User: The target is the cell wall-active antibiotics response LiaF-like C-terminal domain-containing protein from an unclassified Streptomyces.

Target sequence: MTTPTRLASAERIHADHATVKHLGHWTEATEFDVRARHANVVLDLRSPNIAWDEPLTMDVELVRGAITLLLPDEVAVDRRDLTFARRGRVKDAQPGAGTARLRLAGAVSDGEIRIRRGGTAQLTAMCSRAYLDDLRRAHREGGLPTVDDPTRERTR

Starting minibinder: RRRRRRFFFYFDDGDEVVVFDFFFSDEELALALNLYDMIYDDFGPDEAPELFRQTIEYYYYYYYPGQ

Co-folded model of the target and the binder:
Amino acid sequence: MTTPTRLASAERIHADHATVKHLGHWTEATEFDVRARHANVVLDLRSPNIAWDEPLTMDVELVRGAITLLLPDEVAVDRRDLTFARRGRVKDAQPGAGTARLRLAGAVSDGEIRIRRGGTAQLTAMCSRAYLDDLRRAHREGGLPTVDDPTRERTR
Amino acid sequence: RRRRRRFFFYFDDGDEVVVFDFFFSDEELALALNLYDMIYDDFGPDEAPELFRQTIEYYYYYYYPGQ
Repeated sequence: MTTPTRLASAERIHADHATVKHLGHWTEATEFDVRARHANVVLDLRSPNIAWDEPLTMDVELVRGAITLLLPDEVAVDRRDLTFARRGRVKDAQPGAGTARLRLAGAVSDGEIRIRRGGTAQLTAMCSRAYLDDLRRAHREGGLPTVDDPTRERTR
Repeated sequence: RRRRRRFFFYFDDGDEVVVFDFFFSDEELALALNLYDMIYDDFGPDEAPELFRQTIEYYYYYYYPGQ
């Protein structure tokens, strides 16, 4: 193991035979290092606290499994620096409509990077233990879940 | 690109049959069915259909206005 130098803002996500979900307001980083092997990773980047005035960067190593990225509608994905092996792919059915960019680099082998926006992103976030726990609390208290969408104004 | 189709959901709780429908793409339907399974596991068969309906109606109202 190399001694880490001072890392300014890079966010590291590692998953091996695991499911990792980071939803809501979990980060303000603009650089990401994501390593997943036999894993399912969900990263929510819809928070208004994330700055898109310059491209965000994500270095990916995916070997089997999936990385699902929840993005604002205006963010386009630049995947020109990704390499693919076996059946690696990126699924991006409705490309972003704005000038904001997420740059993906690295390698995908026998896995899938999924880009989800709008309603599909919301449904993805709702399929989580955190959402179900919050739904149970909200059901008891007569309110709304608070973890389902970081851009929604919370009512009391 | 995937288009949305109408899907009908039927729930029978012994006293009444609850029927509702939503427009989903295939991907949205798969996610919604997974969500129902998770709600069912947490809340049980008596509460799950209505909680699922409320959750999907809330989602649908805010993300697909004008439908």

Advisor: All structures and binding outcomes here are predictions, with no measurements behind them.

User: The first trial makes the binder replacements E28L and Y63R. E28, in helix 1, touches the target's L123; Y63, in helix 2, lies against G118, G119 and Q122 and hydrogen-bonds to Q122 and D149. Would binding be unaffected?

Advisor: No, predicted binding drops, so the start remains the running best. L28 adds contact with the target's T120, but R63 loses the D149 bond and the packing against Q122. A flat ring may suit this glycine-lined surface better than a flexible chain.

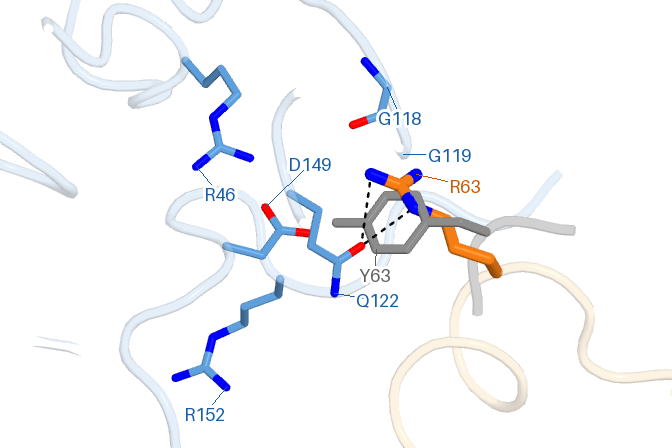
Y63R near target G118, G119, Q122 and D149, with the old side chain gray, the new one orange and target residues blue. Each close-up shows one of several predicted models, with close polar atoms joined by dashes; the discussion ignores those that don't recur across predictions.

User: What is your verdict on E28Y with I56F? E28 touches the target's L123, which I56, in helix 2, only grazes.

Advisor: Neutral: predicted binding is flat, and neither is kept. Y28 adds the target's G119, while F56 finds no lasting contact, so the extra bulk seems to offer little.

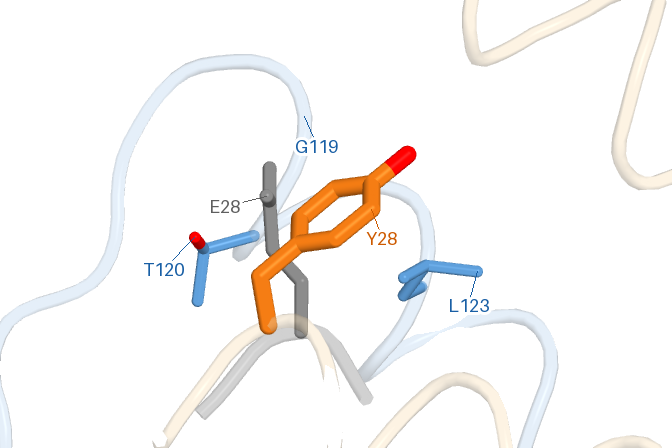
E28Y beside target G119, T120 and L123.

User: Does a variant with R2E and Y59F retain less affinity? R2, in a loop, has no stable target contact; Y59, in helix 2, rests on the target's G119, Q122, L123 and M126.

Advisor: No, it is predicted to hold more, and becomes the running best. F59 keeps all four contacts, and E2 brushes the target's K91 and A93. Shedding a hydroxyl may suit this largely nonpolar patch, though either replacement could be responsible.

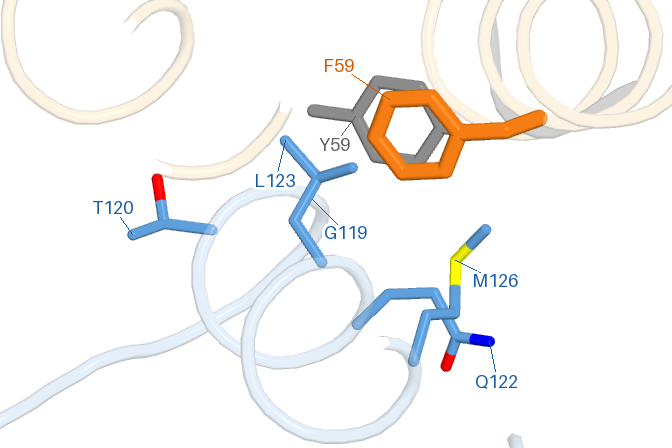
Y59F among target G119, Q122, L123 and M126.

User: Would Q54I and T55A, both in helix 2, leave binding unaffected? Q54 makes no lasting target contact, and T55 touches the target's Y131.

Advisor: Yes, essentially, in the prediction; neither is adopted. I54 reaches the target's H139 and A55 touches Y131 and L135, but the binder's F43 loses L135, perhaps cancelling the gain.

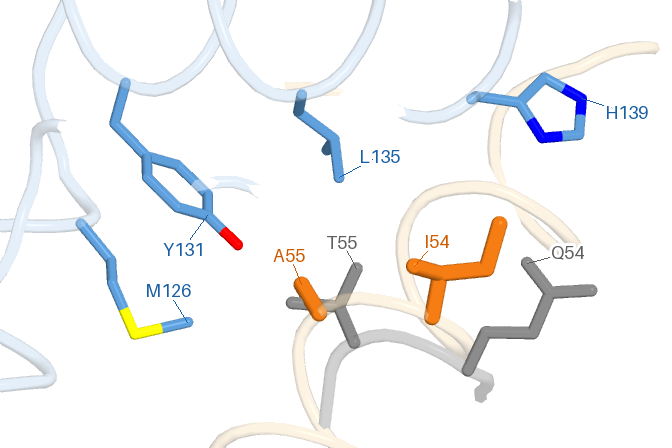
T55A and Q54I near target Y131, L135 and H139.

User: How do you judge D42E with Y63V? D42, in helix 1, forms salt bridges with the target's R129 and R136 and touches L132. Y63 contacts G119, Q122 and D149.

Advisor: Unfavourable: predicted binding goes down, and the pair is dropped. E42 keeps both bridges, though not L132, while V63 touches only Q122. Losing the tyrosine's ring and hydrogen bonds is the likelier cause.

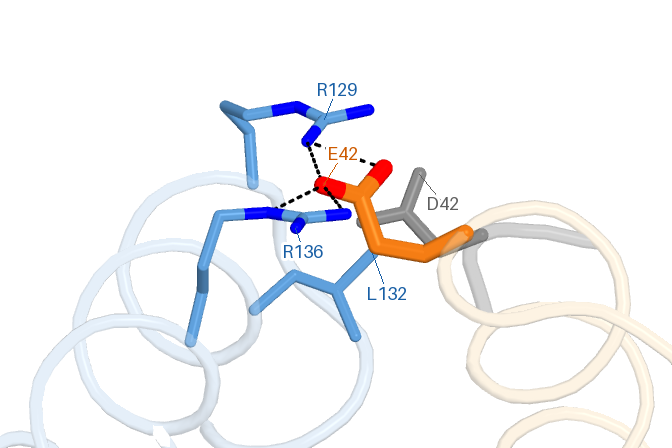
D42E near target R129, L132 and R136.

User: Do E2K and E47D lower affinity? E2 skims the target's K91 and A93, and E47, in helix 2, skims H139.

Advisor: No, predicted affinity is about the same, and the running best stands. Neither new residue holds a target contact. Tolerance of a charge reversal at position 2 suggests that F59 supplied the earlier gain.

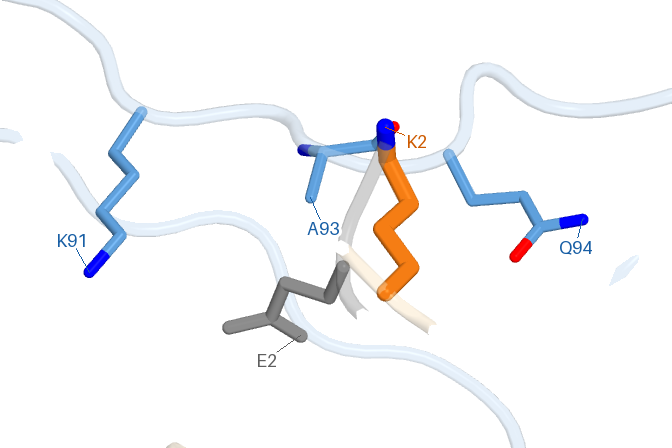
E2K near target K91, A93 and Q94.

User: Is binding unaffected by L51F and Y62N, in helix 2? L51 sits against the target's L135 and H139; Y62 lightly touches D149 and R152.

Advisor: No, predicted binding rises, and this becomes the running best. F51 meets the same two residues, plausibly covering them more fully, while N62 only grazes Q122 and R152. The binder's E28 also gains a hydrogen bond to the target's T120, though Y63 loses Q122. Neither replacement can claim sole credit.

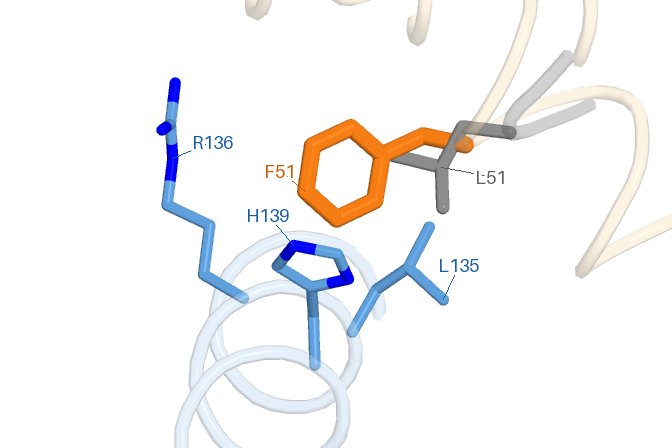
L51F beside target L135, R136 and H139.

User: What about Y58W with N62Q? Y58, in helix 2, packs against and hydrogen-bonds to the target's R152, while N62 grazes Q122 and R152.

Advisor: Unfavourable: computed binding falls, so both are discarded. Q62 remains marginal, and W58 keeps the packing without the bond, suggesting that the tyrosine hydroxyl is useful. The binder's E28 also loses the target's T120.

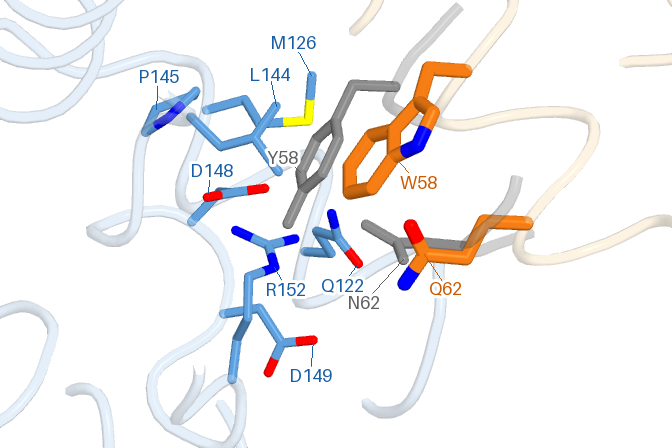
Y58W and N62Q near target Q122, D149 and R152.

User: Does F51L with T55A retain less affinity? F51 covers the target's L135 and H139; T55 now touches M126 and Y131 and hydrogen-bonds to Y131.

Advisor: Yes, less is predicted, and the running best stays. L51 loses L135, and A55, lacking a hydroxyl, loses the bond and hardly reaches either partner. Both smaller side chains probably loosen the fit.

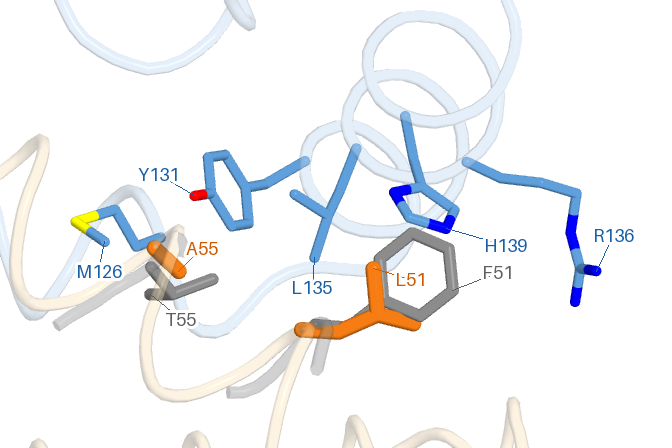
T55A and F51L near target M126, Y131, L135 and H139.

User: Would M38F and F51Y leave binding unchanged? M38, in helix 1, lies on the target's C127, S128 and L132, and F51 on L135 and H139.

Advisor: No, predicted binding drops sharply, and both are rejected. Each keeps its partners, so their contacts do not explain the fall. A rigid ring at 38 may fit poorly, or a hydroxyl at 51 may be costly to bury.

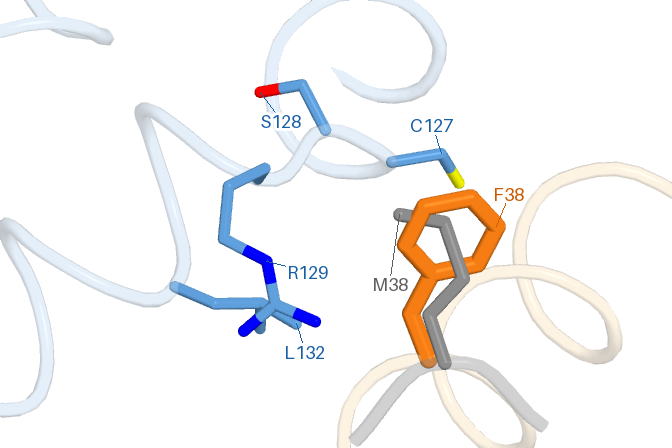
M38F beside target C127, S128 and L132.

User: What is the verdict on E28Y with F43Y? E28 touches the target's T120 and L123 and hydrogen-bonds to T120. F43, in helix 1, rests against L135 and R136.

Advisor: Unfavourable: modelled binding declines, and neither is kept. Y28 trades L123 for G119 and bonds to T120's backbone, while Y43 loses R136. The binder's E27 also loses its salt bridge to the target's K91. E28Y was tolerated in an earlier pairing, which tentatively implicates F43Y.

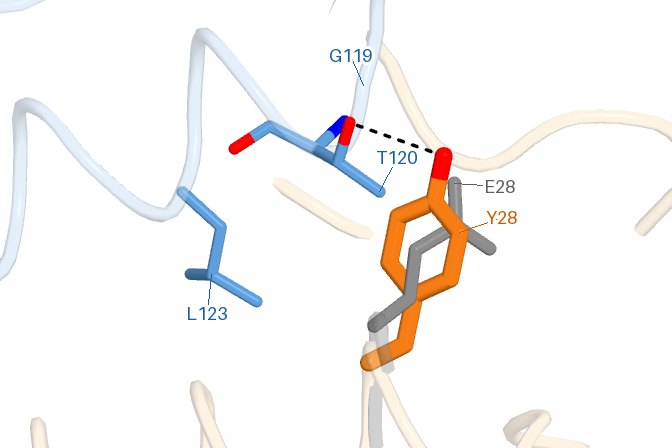
E28Y near target G119, T120 and L123.

User: Is affinity lower with L31A and F51H? L31, in helix 1, contacts the target's R116 and L123; F51 contacts L135 and H139.

Advisor: Yes, it is predicted to be far lower, so the running best holds. A31 scarcely reaches L123 and C127, and the more polar H51 has no stable target contact. Two hydrophobic anchors appear to be lost together.

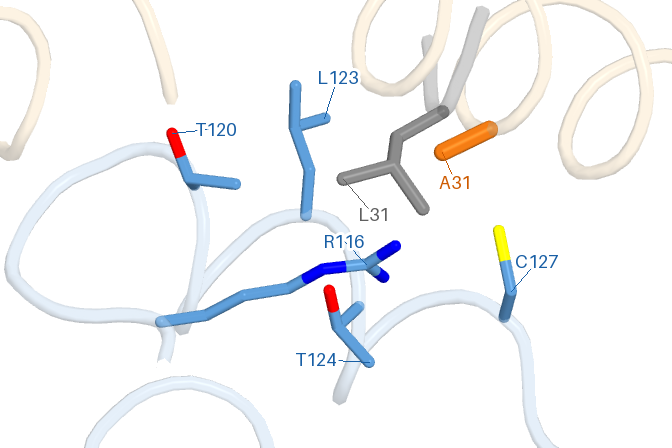
L31A near target R116, L123 and C127.

User: Would F51L with T55Q leave binding as it is? F51 lies on the target's L135 and H139, and T55 on M126 and Y131, hydrogen-bonding to the latter.

Advisor: No, predicted binding weakens, and the pair is set aside. Q55 preserves the bond and reaches L135 and P145, but leaves M126. L51 again loses L135. That binding falls with the bond intact points toward the missing phenylalanine.

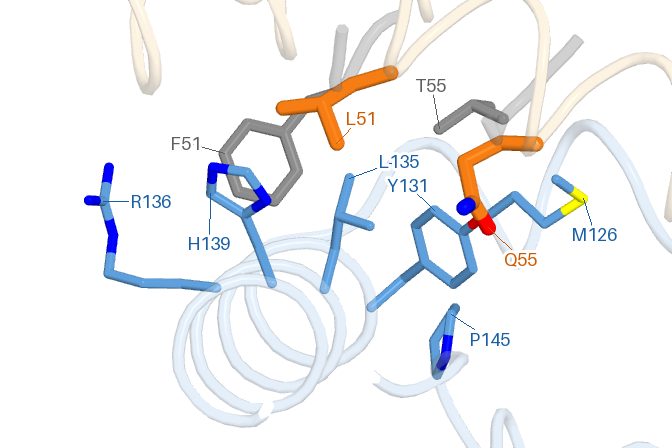
T55Q and F51L near target Y131, L135, H139 and P145.

User: How do you rate E28Q with M38Q? E28 contacts the target's T120 and L123; M38 contacts C127, S128 and L132.

Advisor: Neutral: predicted binding is level, and neither is carried forward. Q28 keeps the same contacts, including the T120 hydrogen bond, so charge seems dispensable there. Q38 retains only C127 for packing but bonds to S128's backbone, possibly compensating.

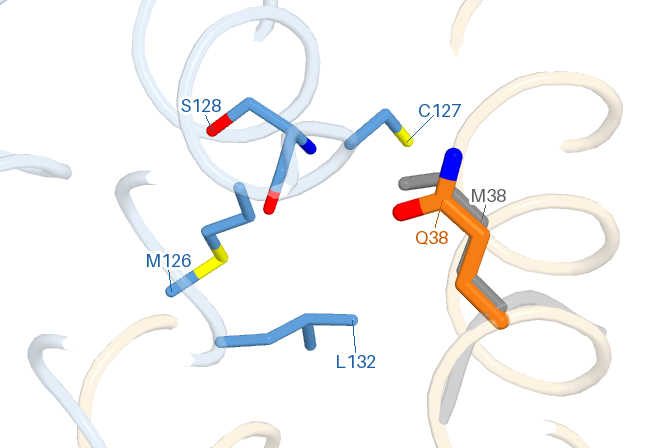
M38Q beside target C127, S128 and L132.

User: Does F51L with F59Y retain less affinity? F51 touches the target's L135 and H139; F59 touches G119, Q122, L123 and M126.

Advisor: Yes, far less in the prediction, leaving the running best in place. L51 now only brushes H139, while Y59 keeps all four partners. The fall exceeds those of the other F51L pairs, supporting the idea that a hydroxyl at 59 is unwelcome.

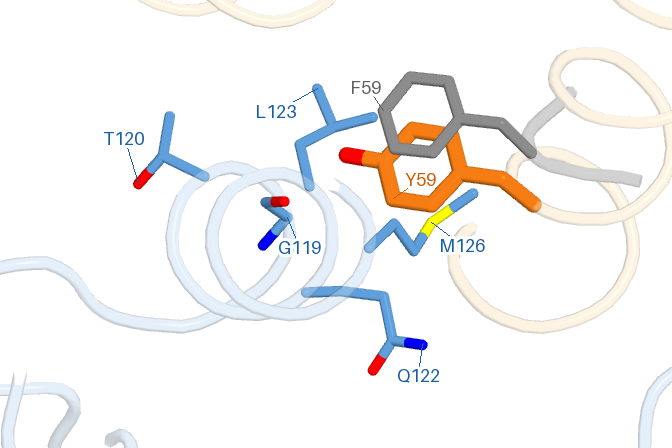
F59Y among target G119, Q122, L123 and M126.

User: Would V17I and D42E leave binding unaffected? V17, in a strand, has no lasting target contact. D42 bridges to the target's R129 and R136 and touches L132.

Advisor: No, predicted binding rises, giving a new running best. I17 stays off the interface. E42 keeps both bridges and L132, despite lying near the like-charged D133, and the binder's Y58 gains a hydrogen bond to the target's D149. Glutamate's longer reach may help, or I17 may steady the fold. The result also suggests that Y63V caused the earlier drop with D42E.

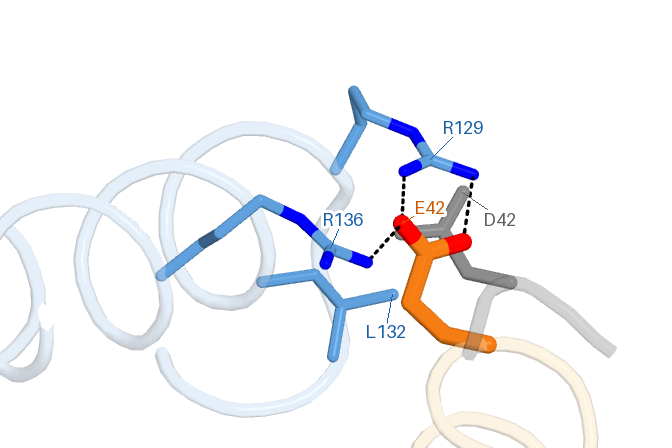
D42E beside target R129, L132 and R136.

User: Which design is best overall?

Advisor: This last one, carrying R2E, V17I, D42E, L51F, Y59F and Y62N. It is predicted to bind far better than the start, with a confidently modelled interface.

Final sequence: RERRRRFFFYFDDGDEIVVFDFFFSDEELALALNLYDMIYDEFGPDEAPEFFRQTIEYFYYNYYPGQ

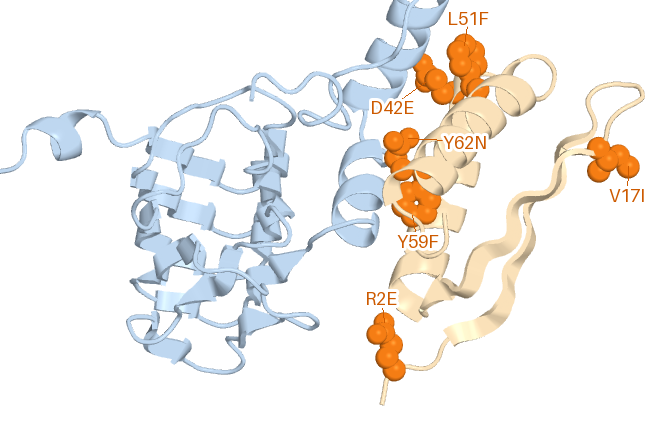
The final complex, target pale blue and binder pale orange, with side chains that differ from the start as orange spheres.

User: What does this target want from a binder?

Advisor: The predictions favor two helices with a hydrophobic centre: the binder's L31 and F59 on the target's L123, F43 and F51 on L135, and L35 on M126 and C127. Around it, they favor acidic residues at 27, facing the target's K91 and R116, and at 42, facing R129 and R136. The binder's hydroxyls find partners through T55 at the target's Y131, and Y58 and Y63 at D149. Binder position 38 accepts flexible methionine or glutamine, and 2 and 47 appear tolerant.

Since replacements came in pairs, the cautions are inferences: avoid tyrosine at binder positions 43, 51 and 59, leucine or histidine at 51, a ring at 38, shrinking L31, and giving up the tyrosines at 58 and 63.